Biochemist: The target is a YbaB/EbfC DNA-binding family protein from Nocardia, and the binder is an antibody Fv.

Target sequence: MVVDGVPVTVMIERPEVDRAGIAWRCRLRVVRGNGRLEQSQVVGGSAGAVLQQALDLAGERLGVSEEVLLGGADVGGILG

Starting Fv: VH: QVQLQESGPGLVKPSETLSLTCTVSGFSIDDDDWHWVRQAPGKGLEWLGVISGFKMKTYNTPFTSRLTISVDTSKNQFSLKLSSVTAADTAVYYCARDDFDKGFHWGQGTLVTVSS VL: EIVLTQSPDFQSVTPKEKVTITCRASQSVSSFLHWYQQKPDQSPKLLIKHASTLESGIPSRFSGSGSGTDFTLTINSLEAEDAATYYCQQDFEYPYTFGQGTKLEIK

Co-folded model of the target and the binder:
Amino acid sequence: MVVDGVPVTVMIERPEVDRAGIAWRCRLRVVRGNGRLEQSQVVGGSAGAVLQQALDLAGERLGVSEEVLLGGADVGGILG
Amino acid sequence: QVQLQESGPGLVKPSETLSLTCTVSGFSIDDDDWHWVRQAPGKGLEWLGVISGFKMKTYNTPFTSRLTISVDTSKNQFSLKLSSVTAADTAVYYCARDDFDKGFHWGQGTLVTVSS
Amino acid sequence: EIVLTQSPDFQSVTPKEKVTITCRASQSVSSFLHWYQQKPDQSPKLLIKHASTLESGIPSRFSGSGSGTDFTLTINSLEAEDAATYYCQQDFEYPYTFGQGTKLEIK
């Protein structure tokens, strides 16, 4: 996707769960047009919850809506 | 079983380039994130940077002008080059595998001394 | 960048006593904080991941707690072999950062 005229890649990695099956974690990665890798992480009660939180965080960081993000997000660690 | 082994010269002259290689065995280098961390003698741990399996990278701010991290997929290795070294760059250098949900898996470390 | 400040920097303690080490982050890292033990001339060893999850093979006398900005590593009955330097580390965002370390000695 493009933000302020600069290409940006947003990757939402496959959620992982702790040994007890309770705490889900998801890694959000953003690659800026200069090739810089950025990372953030979220925690939630389900795979769906952390995916939504990752989307919300990406939107906040990039200043874009969820609809704009859905065109660029990786799902489940599958690379395109 | 994943193993990490640092290699390179233990002595580097000031102003030259420090060059290290981490050899990865038991796991494909394309699947995880690979880090360099250093520790000056008697000091704490300092994160240098990361390269991902898809070759995107980030360096810690003080090193952005001097540091290069690269991957050689055919050898299952990743490397560090630090240019224009001074005595302040003397440290034990560690490579590390970042498995998202398990923290760092560290190599044994290699001491690099910068001295005339 | 996220600064991690450990307390204390140094502590001399009697065996079998409880030890508490704190790590405070300059901004929230959620639960993405890990604790490492490092003995002289060794690589760091992971003790606690994600604030409170004990790494496999680590004695149950070690525990971790906290979230957000305030984290605690506890050793409930200190053993002589626990003499080491302890570091907290965040992997919430780049650059990854470490606390300055807490050195434990046994009296």

Where is the site?

Structural biologist: Mostly on target strands spanning Arg25 to Val31 and Glu38 to Val43, with the loop between them. Every structure and outcome here is a computed prediction, with no measurement behind it. Numbering is sequential along each chain, not by an antibody scheme.

Biochemist: Do heavy K57I in CDR-H2 and heavy F100Q in CDR-H3 weaken the interaction?

Structural biologist: The starting Fv, our parent sequence, cannot be placed reliably, so its residues have no assignable contacts. Yes, predicted binding weakens. This variant has no reliable placement either.

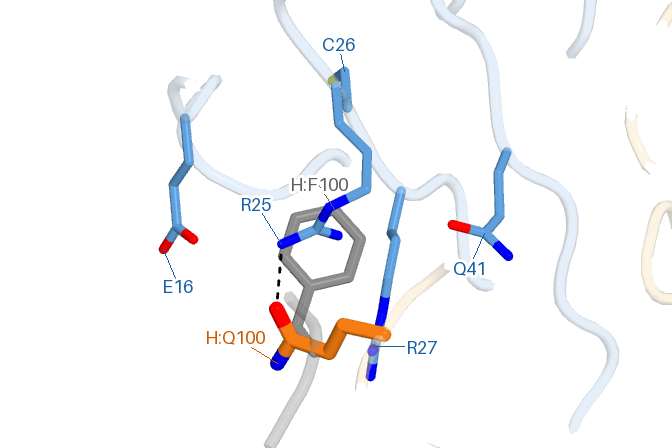
Heavy F100Q near target Glu16, Arg27 and Gln41, with the old side chain gray, the new one orange and target residues blue. Throughout, dashed lines are the polar contacts of just the one model drawn; the text counts only contacts that most of the models share.

Biochemist: What's the likely effect of heavy F54E in CDR-H2 with heavy F100W?

Structural biologist: Likely no real change. Heavy Glu54 grazes target Arg29 and heavy Trp100 rests against target Arg27. Aromatic rings often suit arginine, but no advantage shows here.

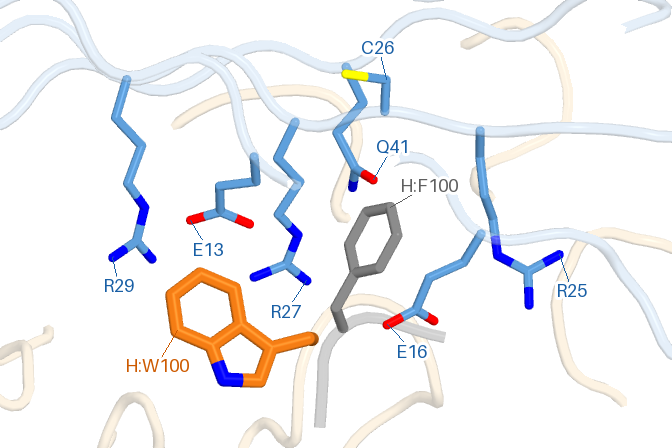
Heavy F100W with target Glu16, Arg27 and Arg29.

Biochemist: Can light F32W in CDR-L1 with light Y96I in CDR-L3 be regarded as beneficial?

Structural biologist: No, the pair is predicted to be detrimental. One ring grows and another disappears, but the pose is too uncertain to say which matters.

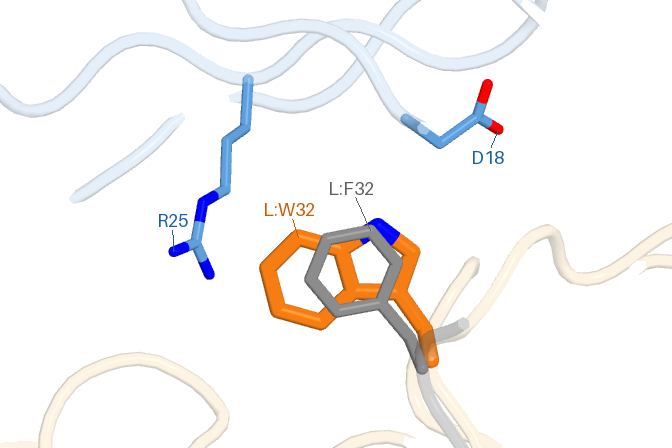
Light F32W with target Asp18 and Arg25, the old binder overlaid on the new pose.

Biochemist: Do heavy F100D and light D91L, in CDR-L3, weaken the interaction?

Structural biologist: No, the modelled interaction is essentially unaffected. Light Leu91 makes a backbone hydrogen bond to target Gln41. Heavy Asp100 forms a salt bridge with target Arg27 but sits near target Glu13 and Glu16, so repulsion may offset the attraction.

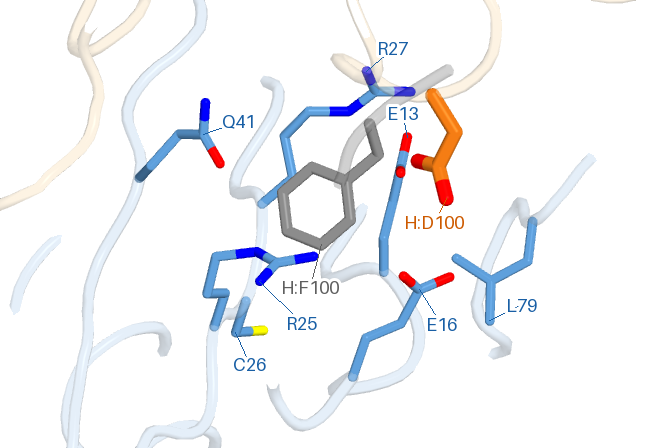
Heavy F100D with target Glu13, Glu16 and Arg27.

Biochemist: What should we expect from heavy S52D in CDR-H2 with heavy D101N in CDR-H3?

Structural biologist: A predicted loss in binding. A negative charge moves between loops, but there are no trustworthy contacts to explain the result.

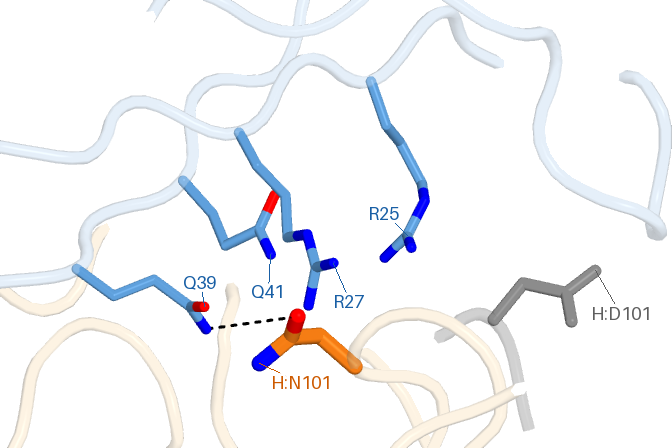
Heavy D101N with target Arg25, Arg27 and Gln41, the old binder overlaid on the new pose.

Biochemist: Is heavy D33Q in CDR-H1 with heavy F54T beneficial?

Structural biologist: No, it is computed to be detrimental. It removes a charge and an aromatic ring, and with the placement unresolved I cannot single out either.

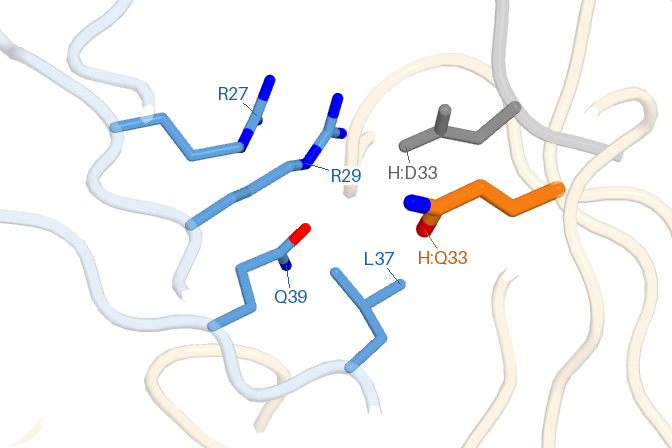
Heavy D33Q with target Arg27, Arg29 and Leu37.

Biochemist: Do light D91N and E93N, both in CDR-L3, weaken the interaction?

Structural biologist: Yes, the predicted interaction weakens. Losing acidic groups could be costly against an arginine-rich site, though no dependable pose supports that inference.

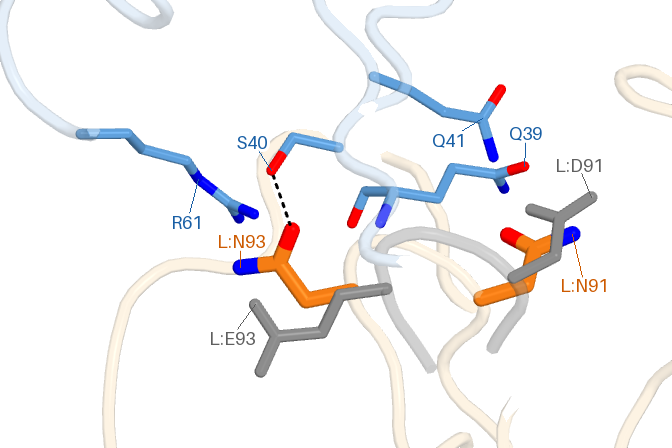
Light D91N and E93N with target Ser40, Gln41 and Arg61.

Biochemist: What's the likely effect of light D91N with light H50D in CDR-L2?

Structural biologist: Likely no real change. Light Asp50 forms a salt bridge with target Arg25, and light Asn91 has a backbone hydrogen bond to target Gln41. Plausible contacts alone do not ensure a gain.

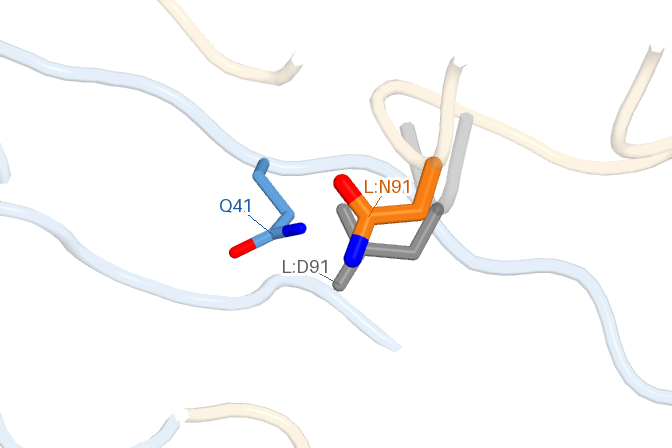
Light D91N with target Gln41.

Biochemist: Do heavy S52L and D101N help engage the target?

Structural biologist: No, they are predicted to be inconsequential. The Fv still has no settled position to interpret.

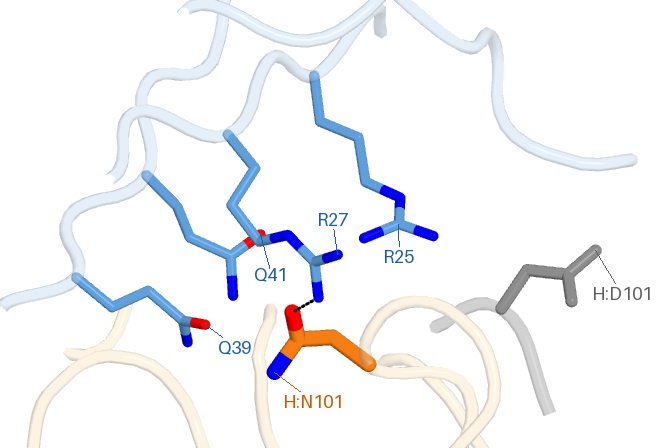
Heavy D101N with target Arg27, Gln39 and Gln41, the old binder overlaid on the new pose.

Biochemist: Does heavy D101E with light Y96H weaken the interaction?

Structural biologist: Yes, weaker binding is expected. The acid lengthens and the ring shrinks, but the uncertain pose offers no explanation.

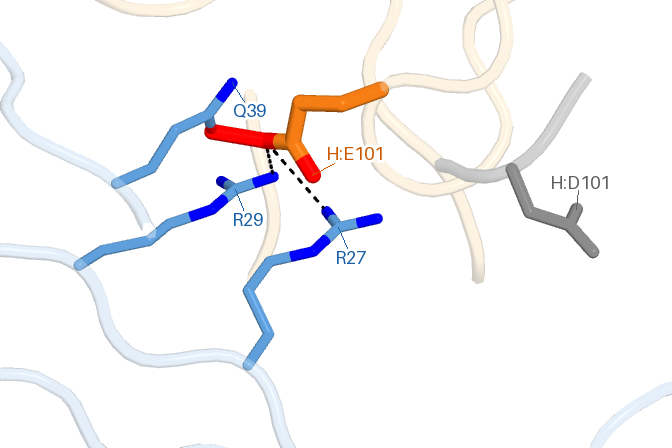
Heavy D101E with target Arg27, Arg29 and Gln39, the old binder overlaid on the new pose.

Biochemist: What are heavy F100S and light F32R likely to do?

Structural biologist: Reduce predicted binding. Losing aromatic surface or adding positive charge might suit this site poorly, but I have no reliable contacts to check.

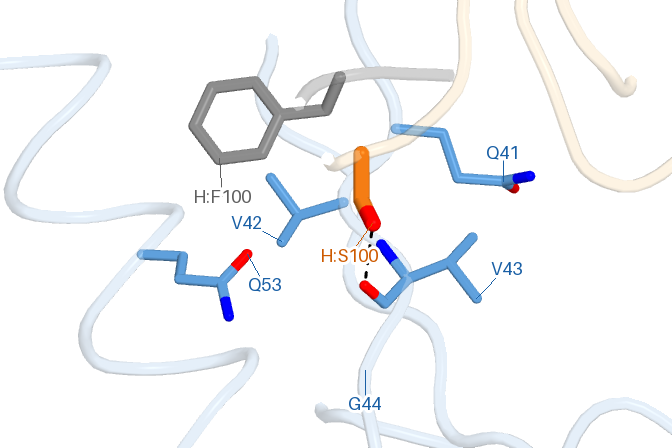
Heavy F100S with target Gln41, Val42 and Val43, the old binder overlaid on the new pose.

Biochemist: Can heavy S52G with heavy F100Y be regarded as beneficial?

Structural biologist: No, it is modelled as detrimental. The placement is doubtful, so the cause stays open. The starting Fv remains the parent sequence.

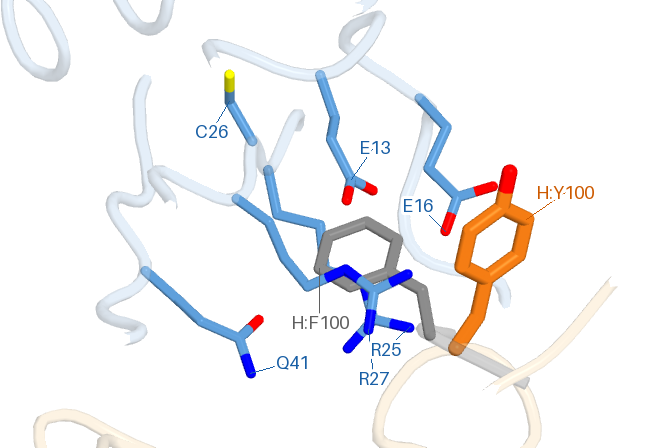
Heavy F100Y with target Glu16, Arg25 and Arg27.

Biochemist: Do heavy K57T and T58S, both in CDR-H2, weaken the interaction?

Structural biologist: Neither original residue has assignable contacts. No, the predicted interaction tightens, and this variant becomes the parent sequence. Heavy Thr57 pairs backbone to backbone with target Leu37, while heavy Ser58 lies against that leucine and hydrogen bonds to its backbone. Smaller, uncharged side chains may let the main chains approach, although neither substitution is tested alone.

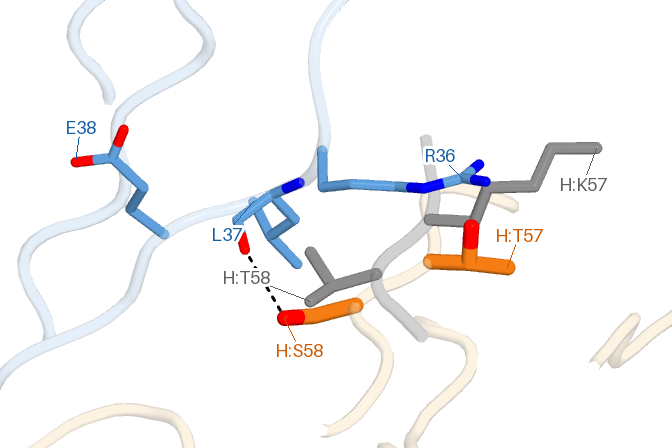
Heavy K57T and T58S with target Arg36, Leu37 and Glu38.

Biochemist: What's the likely effect of heavy F100T and D101P?

Structural biologist: In the parent sequence, heavy Phe100 leans on target Glu16 and heavy Asp101 brushes target Arg25. A gain in binding is predicted, and both substitutions carry forward.

Heavy Thr100 only grazes target Arg27, as heavy Pro101 does target Gln41. Light Asp91 gains a backbone hydrogen bond to target Gln39, and light Tyr94 a hydrogen bond to target Arg29. Meanwhile, light Phe92 and Tyr94 lose their backbone pairing with target Gln41 and Gln39, and heavy Tyr59 leaves target Arg36. Proline may stiffen CDR-H3 usefully, but these mixed changes give no clear reason.

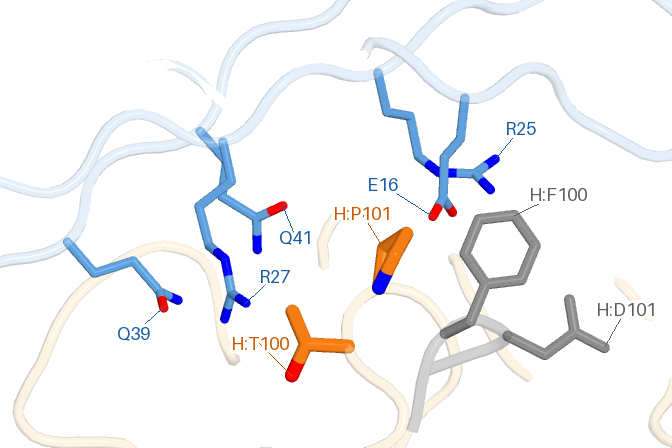
Heavy F100T and D101P with target Glu16, Arg25, Arg27 and Gln41, the old binder overlaid on the new pose.

Biochemist: Is heavy M56F in CDR-H2 with heavy P101N beneficial for engagement?

Structural biologist: Heavy Met56 nestles against target Val31, Gly35 and Leu37, and heavy Pro101 just reaches target Gln41. No, the pair is predicted to be strongly detrimental.

Heavy Phe56 keeps target Val31 and Gly35 but loses Leu37. Heavy Asn101 hydrogen bonds to target Arg27 and Gln41, yet heavy Phe54 comes away from target Arg29 and Leu37, and light Asp91 loses its bond to target Gln39. The rigid ring may disturb CDR-H2 packing, and removing proline may add to the cost.

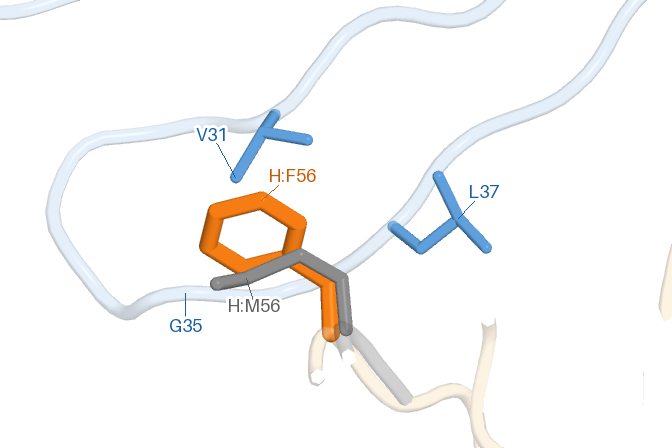
Heavy M56F with target Val31, Gly35 and Leu37.

Biochemist: Does heavy M56F weaken the interaction when paired with heavy T100F?

Structural biologist: Heavy Met56 starts on that same patch, and heavy Thr100 skims target Arg27. Yes, predicted binding weakens.

Heavy Phe56 again touches target Val31 and Gly35 without Leu37, while heavy Phe100 meets target Arg27 and Gln41. Light His50 trades packing against target Arg25 for a hydrogen bond to target Asp18. Light Phe92 gains a backbone bond to target Gln41, light Asp91 loses its bond to target Gln39, and light Phe32 leaves target Val42. Heavy Phe56 is common to both losses, which makes it suspect without isolating it.

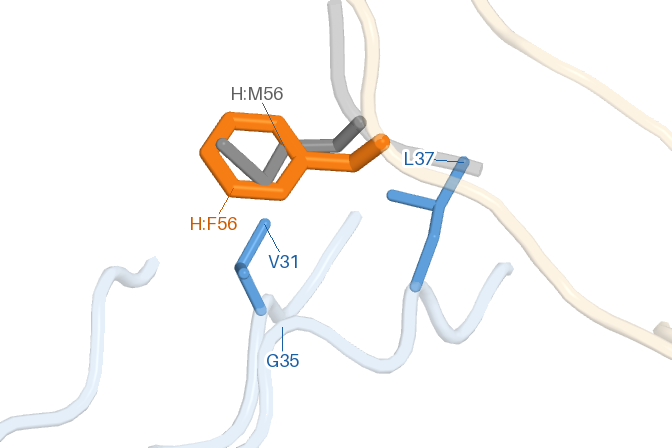
Heavy M56F beside target Val31, Gly35 and Leu37.

Biochemist: What's the likely effect of heavy M56A with light S30I in CDR-L1?

Structural biologist: Heavy Met56 covers target Val31, Gly35 and Leu37, and light Ser30 hardly reaches target Val43. Likely no real change, so the parent sequence stays.

Heavy Ala56 contacts target Val31 and Leu37, light Ile30 settles against target Val43, and heavy Thr57 gains backbone pairing with target Gly35. However, heavy Ser58 lets go of target Leu37, and light Phe32 of target Val42. The gains and losses may cancel.

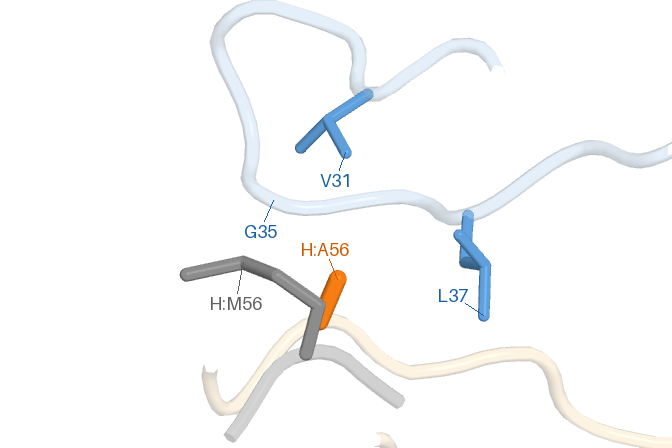
Heavy M56A with target Val31, Gly35 and Leu37.

Biochemist: Can heavy T100F with light S31D in CDR-L1 be regarded as beneficial?

Structural biologist: Heavy Thr100 has only glancing contact with target Arg27, as light Ser31 has with target Val43. Yes, the pair is predicted to be beneficial and is kept.

Heavy Phe100 now lies across target Glu16, Arg25, Cys26, Arg27 and Gln41. Light Asp31 forms a salt bridge with target Arg25, which also gains a hydrogen bond to light His50. Light Phe92 regains backbone pairing with target Gln41, and light Glu93 meets target Ser40. Heavy Met56 loses target Leu37, and light Asp91 and Tyr94 lose their bonds to target Gln39 and Arg29. Ring packing and charge pairing around target Arg25 may cooperate. Heavy T100F also appears in a losing variant, so its value may depend on its partner.

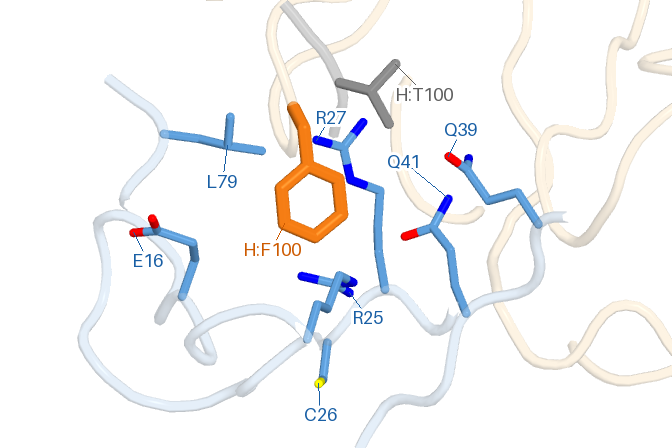
Heavy T100F with target Glu16, Arg25, Cys26, Arg27 and Gln41.

Biochemist: Which design is best overall?

Structural biologist: That last variant: VH: QVQLQESGPGLVKPSETLSLTCTVSGFSIDDDDWHWVRQAPGKGLEWLGVISGFKMTSYNTPFTSRLTISVDTSKNQFSLKLSSVTAADTAVYYCARDDFPKGFHWGQGTLVTVSS VL: EIVLTQSPDFQSVTPKEKVTITCRASQSVSDFLHWYQQKPDQSPKLLIKHASTLESGIPSRFSGSGSGTDFTLTINSLEAEDAATYYCQQDFEYPYTFGQGTKLEIK

It carries heavy K57T, T58S and D101P and light S31D, with heavy Phe100 restored. Its predicted binding is far better than that of the starting Fv, with moderate confidence in the modelled interface.

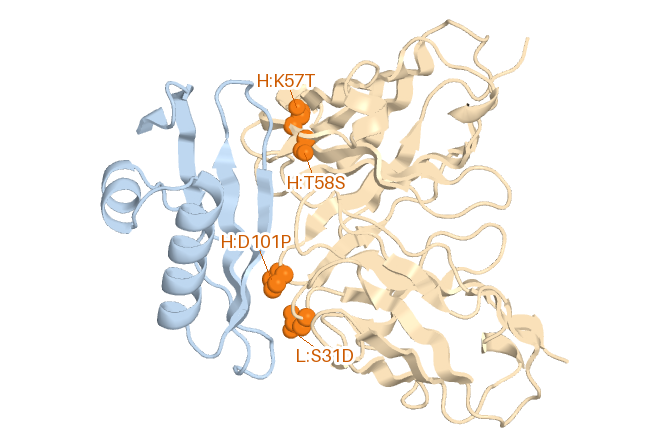
The final complex, with the target pale blue, the binder pale orange and side chains that differ from the start as orange spheres.

Biochemist: So what does this target want from a binder?

Structural biologist: The predictions favor acids facing its arginines: heavy Asp33 at target Arg27 and Arg29, light Asp31 at target Arg25, and light Glu93 at target Arg61. They favor aromatic packing, with heavy Phe54 on target Met11, Arg29 and Leu37, and heavy Phe100 and light Phe32 around target Arg25 and Gln41. They also favor backbone pairing, from heavy Thr57 to target Leu37 and from light Tyr94 and Phe92 to target Gln39 and Gln41. Small hydroxyl side chains appear to suit heavy 57 and 58, proline heavy 101, and flexible methionine heavy 56, where alanine seems tolerated.

They argue against phenylalanine at heavy 56 and against neutralizing light Asp91 and Glu93 together. An acid at heavy 100, close to the target's glutamates, shows no benefit. Because every substitution comes in a pair, each single-position preference remains an inference.